# Replacements in a minibinder against a bacterial DUF4145 domain-containing protein

The binder covers a mostly helical face of the target, a bacterial DUF4145 domain-containing protein, where nonpolar side chains are bordered by charged ones. It is a 66-residue minibinder that lays its second and third helices across this surface.

Target sequence: MLPPKTKQKYLNRIDELIDKGQKVSVTSRTIPGHRNRITGEVGSSRQVTNVDWSQFVEWRTNCTTLLDNIIPSNSIHRATVEGFNSLVNKPDVLNFGISFLKSIRNDLEHEFLGNMYLEIESELAADYLGQAESLLKEGVRGKYEYVPAAVLAGAVLEKNLRSMCQQQQPAISIVNENGKPLMLNALIEALKKRNIFNEVLAKQLRAWADIRNSAVHGDFDKFTRDQVGNMLTGIQNFLSNYV

Starting binder: MSTLDELMERLLEESKHNKVMHDFAEVIVEILEEAKEDGLSDEKVEKVAELVLEFLIKIKERIEKQ

This is the structural model for those sequences.
Amino acid sequence: MLPPKTKQKYLNRIDELIDKGQKVSVTSRTIPGHRNRITGEVGSSRQVTNVDWSQFVEWRTNCTTLLDNIIPSNSIHRATVEGFNSLVNKPDVLNFGISFLKSIRNDLEHEFLGNMYLEIESELAADYLGQAESLLKEGVRGKYEYVPAAVLAGAVLEKNLRSMCQQQQPAISIVNENGKPLMLNALIEALKKRNIFNEVLAKQLRAWADIRNSAVHGDFDKFTRDQVGNMLTGIQNFLSNYV
Amino acid sequence: MSTLDELMERLLEESKHNKVMHDFAEVIVEILEEAKEDGLSDEKVEKVAELVLEFLIKIKERIEKQ
């Protein structure tokens, strides 16, 4: 779910691009046909109707940028977004683009765009975390099943924090200055700086990151099976509240 | 190819058919690579990779039985 201020910012931008597309529509011009020199038929020539190419391309580029930012990569709309930059400067194609913007505006206003995919992804993540909890409870004394459970829980959290960064406006970069992916601790701090998390939540996320880091570094005695069990439950609750 | 590299390839292969699981496996590979770059011994990183691979396979099997 988008913050209300961010939602309104996108609604306003979509309205600007709808208006701009309508102004491009006014540039529609019909070029008369000419006599077909091969057949000799008069009146068989086809008229060509276009909108101004330069204004259409500017509008199309602006729309593509906006849609790429607000449409999740796993949306049923993604194919239309990726095909948007191939639209040609015909009036009926322009009208399709304007109608698509209006449809996306309506879905954004009623919060249909993000919830459907994010809900499905969260349900699958909860299934994996639930199976991890079950395996942890089934483990025998002396086994290290809590270690891989912590690594999996950390990976689930990291993937979802990356998605949260990409959904911000402007988006939070998920790569550092060297082009390497930001890892869990850096993602937590980036979202904290944007005031997405209060300090209480940020401290909890850092504690889970410490457990994941200890697990990966072979420091298995720095955390307990119970702490990982709480981490699994806590991350499931976090995902249901913030995703 | 090192043992760790083989384990990371298996993580990606075992998750290949499920996009959500594969996305998690890719993050896990990134985490293991970071630990290696931080100078953690190959033996320690390989042990963690083995534990994670076994765990992932168990989760995969449990989900498939439902």

Nothing here has been assayed, so all structures and effects on binding are model predictions. Each step is compared with the parent, the best design up to that point.

## Step 1: Glu54→Asp

Think of Glu54→Asp as neutral for predicted binding. Neither acid makes steady contact with the target from this position on helix 3, so shortening the side chain has little to disturb. The parent stays.

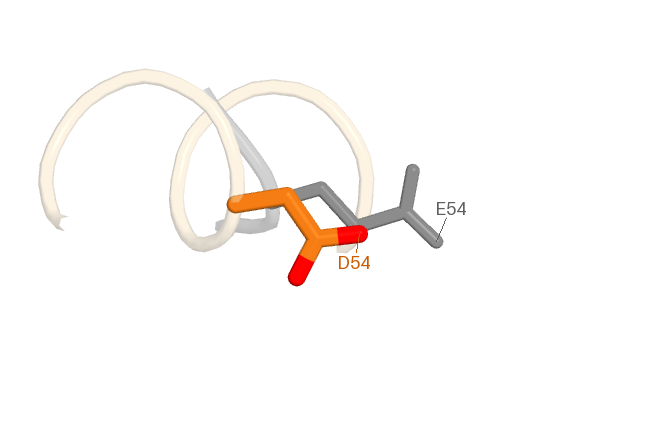
Glu54→Asp, with the old side chain gray and the new one orange; target residues, blue in these close-ups, are too distant to appear here. Throughout, dashed lines are the polar contacts of just the one model drawn; some don't hold up in repeat predictions, and the text doesn't count them.

## Step 2: Asp23→Glu

Asp23→Glu is predicted to leave the binder about as potent at binding as the parent. On helix 2, Asp23 rests against the target's Lys159. The longer glutamate adds a salt bridge to that lysine but also approaches the target's Glu121, so attraction and repulsion may cancel. Asp23 remains.

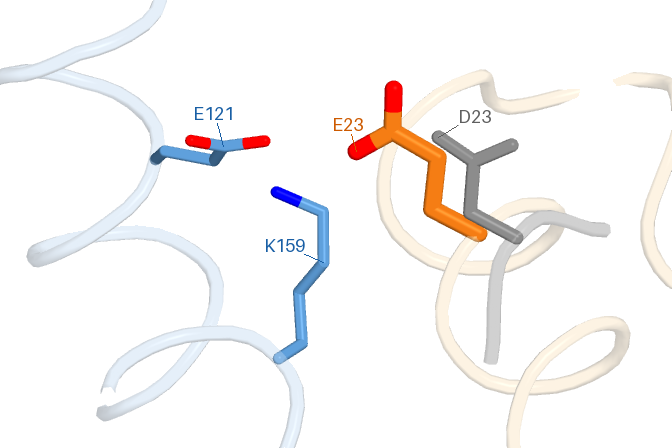
Asp23→Glu with target residues Glu121 and Lys159.

## Step 3: Asp23→Lys/Lys58→Glu

In the Asp23→Lys/Lys58→Glu variant, predicted binding is far weaker than in the parent. Before these charge reversals, Asp23 touches the target's Lys159, and Lys58 on helix 3 touches its Leu135. The variant cannot be placed reliably, so its contacts are unknown. Repulsion between Lys23 and Lys159 is plausible, but either replacement could be responsible. Both are dropped.

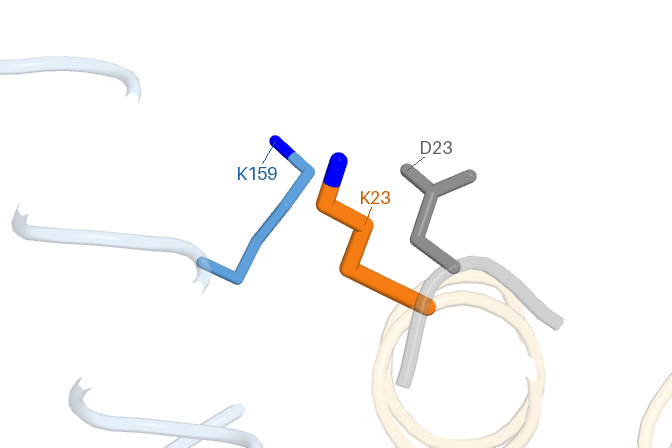
Asp23→Lys beside the target's Lys159, with the variant laid onto the parent's pose.

## Step 4: Phe24→Ile

Phe24→Ile improves predicted binding. The phenylalanine on helix 2 lies among the target's Ala125, Tyr128, Leu152, Val156 and Lys159, whereas isoleucine meets only Val156. Lost contacts do not explain a gain, though a smaller hydrophobic side chain may let the helix settle more comfortably. This variant becomes the parent.

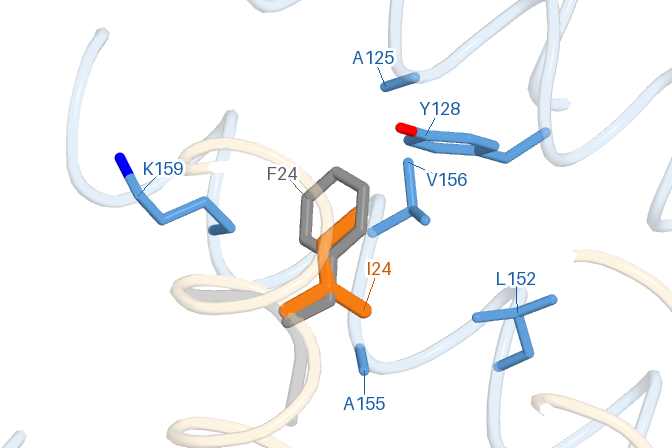
Phe24→Ile among target residues Ala125, Tyr128, Leu152, Ala155, Val156 and Lys159.

## Step 5: Lys19→Pro/Ala25→Gly

Evaluated Lys19→Pro/Ala25→Gly, both on helix 2. This binder is expected to bind about as strongly as the parent. Lys19's salt bridge to the target's Glu121 gives way to a proline that grazes its Thr6 and Lys9, while position 25 has no steady contact either way. The binder's Asn18 and Val20 leave the target's Tyr128, but its His17 gains a hydrogen bond there, perhaps compensating. Neither replacement is kept.

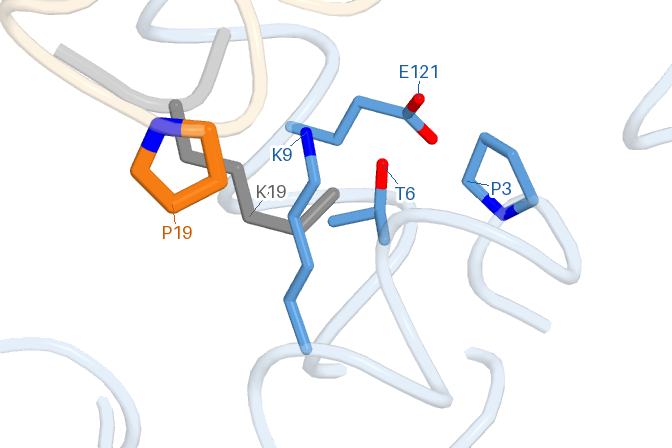
Lys19→Pro with target residues Pro3, Thr6, Lys9 and Glu121.

## Step 6: Glu30→Met

Think of Glu30→Met as an even trade in modelled binding. Glu30, on helix 2, pairs with the target's Arg162 but sits near its like-charged Glu158. Methionine sheds both interactions and lies against the target's Pro181 and Met183, apparently an equivalent arrangement. The parent stays.

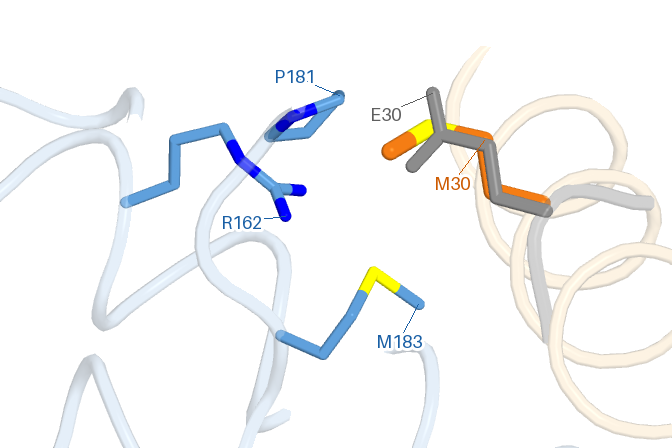
Glu30→Met with target residues Arg162, Pro181 and Met183.

## Step 7: Glu34→Met/Phe55→Leu

Glu34→Met/Phe55→Leu may leave predicted binding potency much as in the parent. Position 34, on helix 2, touches the target's Met183 with either side chain. On helix 3, Leu55 retains the phenylalanine's contacts with the target's Pro148, Ala149 and Leu152 but no longer reaches Ala132 or Leu135. A fairly large aliphatic residue seems adequate here, at least in this pairing. Neither is carried forward.

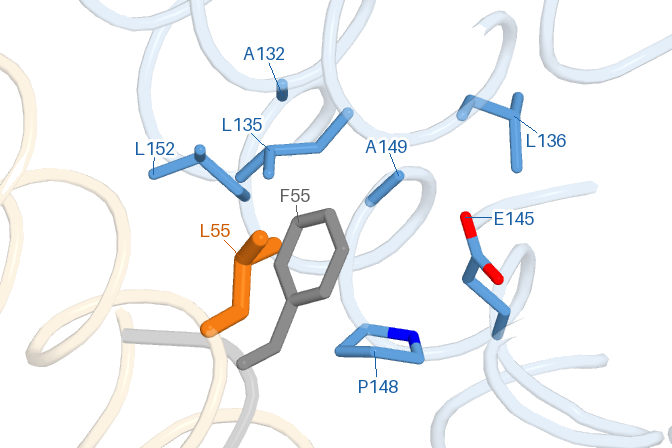
Phe55→Leu with target residues including Ala132, Leu135, Pro148, Ala149 and Leu152.

## Step 8: Val48→Trp

In the Val48→Trp variant, the computed hold on the target is far weaker than the parent's. Valine, on helix 3, fits against the target's Val216 and Phe220. Tryptophan keeps Phe220 but exchanges Val216 for Val147 and Val151. The surroundings remain hydrophobic, so the likely problem is a ring too bulky for the space. Val48 stays.

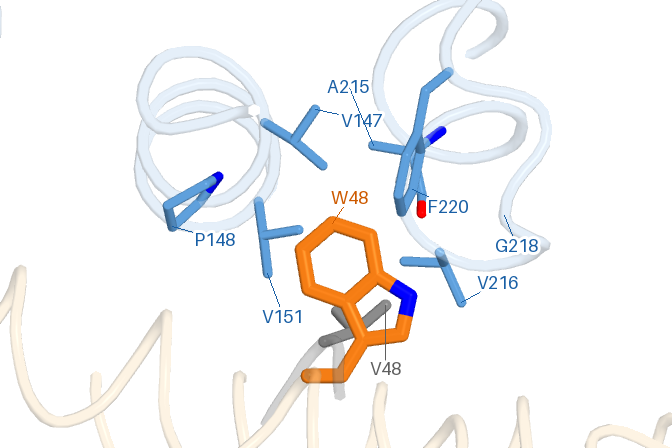
Val48→Trp with target residues including Val147, Val151, Val216 and Phe220.

## Step 9: Met21→Arg/Leu51→Met

Met21→Arg/Leu51→Met strengthens predicted binding. On helix 2, arginine lies against the target's Tyr128 as methionine did. On helix 3, Met51 keeps leucine's contacts with the target's Pro148 and Phe220 and extends to Tyr144 and Val147, as suits a longer, flexible chain. Elsewhere, the binder's Glu34 gains a salt bridge to Arg212, while its Asn18 and Val20 lose Tyr128. The credit cannot be divided between the replacements, and both enter the new parent.

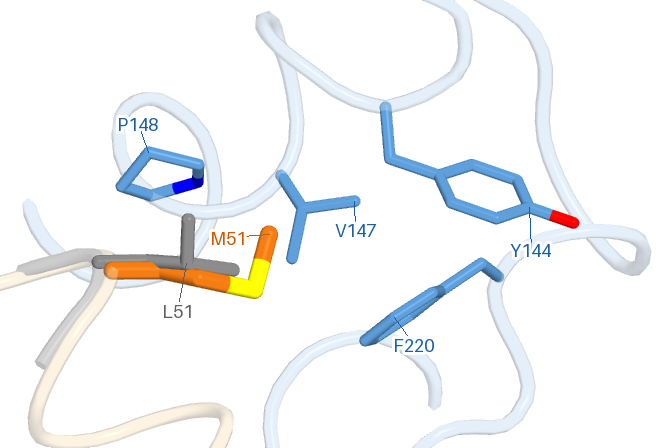
Leu51→Met with target residues Tyr144, Val147, Pro148 and Phe220.

## Step 10: Val27→Phe/Phe55→Val

Evaluated Val27→Phe/Phe55→Val. This binder is predicted to bind far more weakly than the parent. On helix 2, Phe27 keeps valine's contacts with the target's Ala155 and Glu158 and reaches Arg162, while the binder's Glu30 and Glu34 lose their salt bridges. Val55 retains only the target's Pro148, giving up Ala132, Leu135, Leu136 and Ala149. Crowding at 27, a cavity at 55, or both could account for the drop. The pair is discarded.

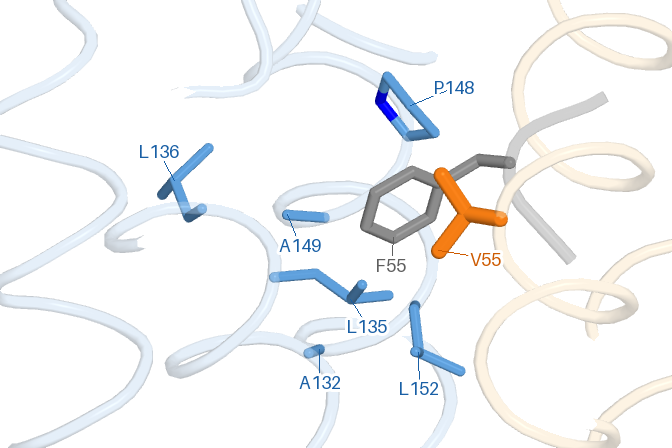
Phe55→Val with target residues Ala132, Leu135, Leu136, Pro148, Ala149 and Leu152.

## Step 11: Glu34→Ser/Arg62→Thr

Think of Glu34→Ser/Arg62→Thr as making no real difference to predicted binding. Ser34 loses the salt bridge to the target's Arg212 and only brushes Met183. On helix 3, Arg62 hydrogen-bonds to the target's Gln131, touches Ser134 and pairs with Glu138, whereas threonine just skims Leu135. These polar links may be worth little because water competes for them, although the binder's Arg21 also picks up a hydrogen bond to Gln131. The parent is unchanged.

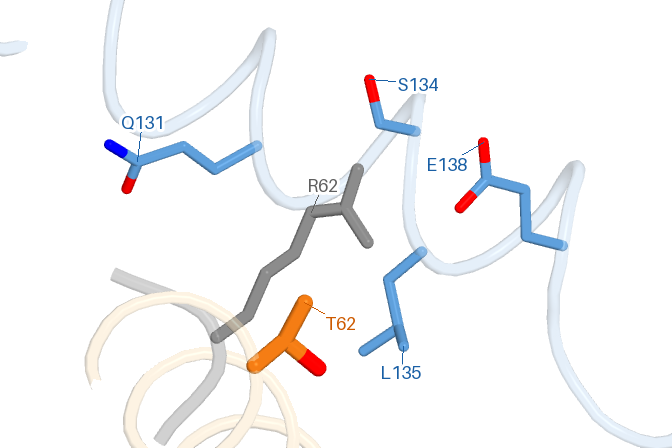
Arg62→Thr with target residues Gln131, Ser134, Leu135 and Glu138.

## Step 12: Ile28→Phe

Ile28→Phe is predicted to render the binder far less potent at binding than the parent. Isoleucine, on helix 2, sits against the target's Ala155, while phenylalanine meets Val151 instead. Other contacts shift, and the binder's Glu34 loses its bridge to Arg212. The ring probably needs more room than this close approach of helices allows. Ile28 stays.

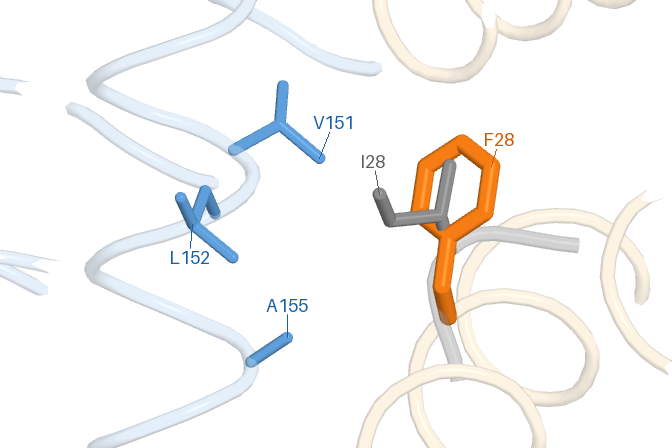
Ile28→Phe with target residues Val151, Leu152 and Ala155.

## Step 13: Ala35→Val

In the Ala35→Val variant, modelled binding is about as strong as in the parent. Alanine on helix 2 scarcely reaches the target's Val216 and His217, and valine makes firmer contact with both. The binder's Glu34 loses its Arg212 bridge, and the extra packing brings no net benefit. Ala35 is retained.

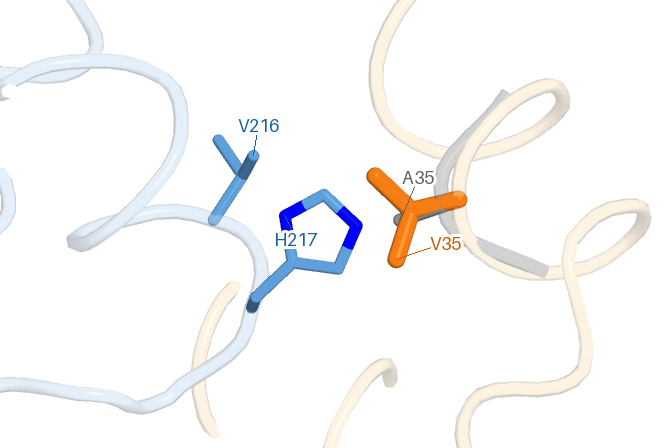
Ala35→Val with target residues Val216 and His217.

## Step 14: Ile31→Thr

Ile31→Thr has no appreciable effect on predicted binding. Isoleucine on helix 2 contacts the target's Ala155, Arg212 and Val216. Threonine gives up Ala155 but hydrogen-bonds to Arg212, which again loses the binder's Glu34. A side chain with both a methyl and a hydroxyl appears to suit this mixed site equally well. The parent stays.

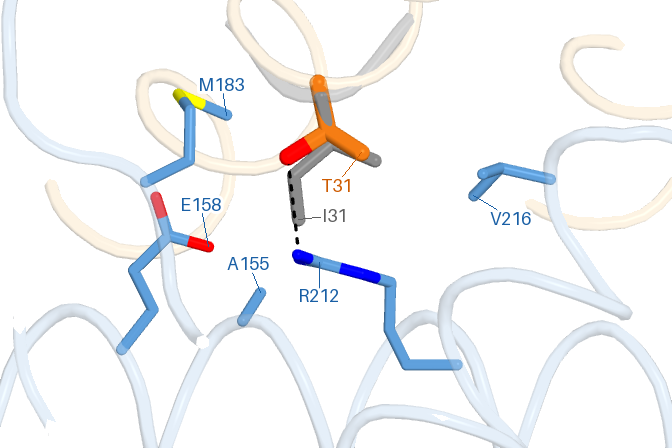
Ile31→Thr with target residues including Ala155, Arg212 and Val216.

## Step 15: Arg62→His

Evaluated Arg62→His. Its computed binding roughly matches the parent's. Histidine keeps the hydrogen bond to the target's Gln131 and rests against that residue, but loses the Ser134 contact and the Glu138 salt bridge. As step 11 suggested, that bridge seems dispensable. Arg62 remains.

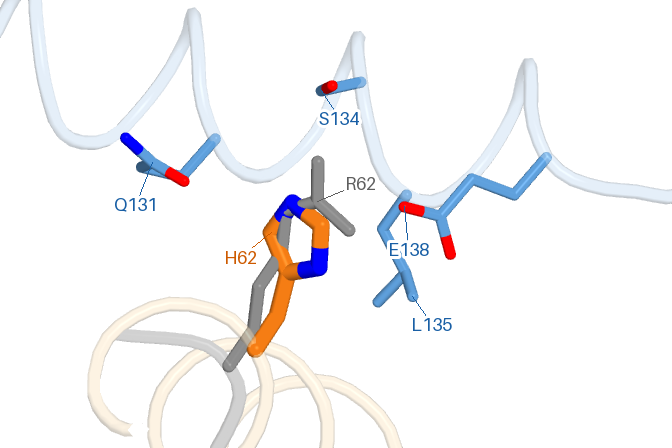
Arg62→His with target residues Gln131, Ser134, Leu135 and Glu138.

## Step 16: Glu34→Met/Lys58→Met

Think of Glu34→Met/Lys58→Met as another neutral change for predicted binding. Met34 still touches the target's Met183 but cannot form a salt bridge with Arg212. Where Lys58 only grazes the target's Leu135, methionine settles against Leu135 and Arg141. The added packing may offset the lost charge pair, or neither may matter much. The pair is not adopted.

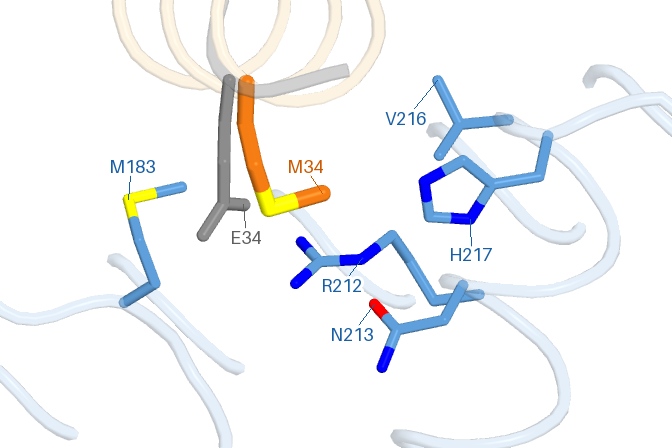
Glu34→Met with target residues including Met183, Arg212 and Val216.

## The resulting design

The best design is the parent from step 9, carrying Met21→Arg/Phe24→Ile/Leu51→Met. It is predicted to bind better than the starting binder, and its interface is modelled with confidence.

Final binder: MSTLDELMERLLEESKHNKVRHDIAEVIVEILEEAKEDGLSDEKVEKVAEMVLEFLIKIKERIEKQ

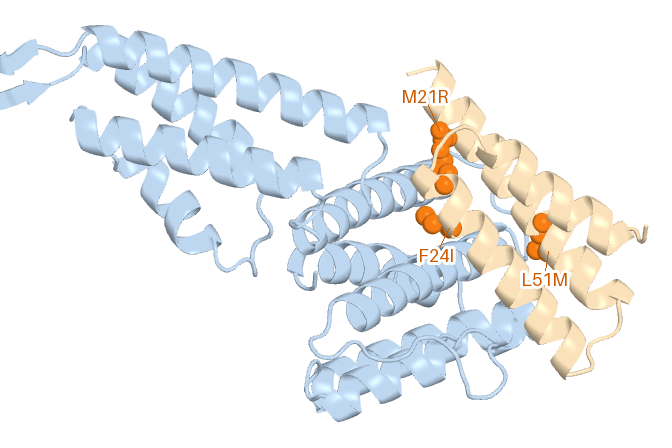
The final complex, with the target pale blue, the binder pale orange and the side chains that differ from the start as orange spheres.

## What this target wants

The predictions favor hydrophobic side chains of carefully matched size. On the binder's helix 2, that means isoleucine over phenylalanine at 24, against the target's Tyr128 and Val156, and compact Val27 and Ile28 over its Ala155. On helix 3, it means a small Val48 against the target's Val216 and Phe220, and a substantial residue at 55, phenylalanine or perhaps leucine, over Pro148 and Ala149. Met51, reaching the target's Tyr144 and Val147, and Arg21, on its Tyr128, are favored as a pair.

Binder positions 30, 31, 34, 35 and 62 are more permissive, and no salt bridge removed from these positions appears essential. The predictions argue against large aromatics at 28 or 48, against combining Phe27 with Val55, and against reversing the charges at 23 and 58 together.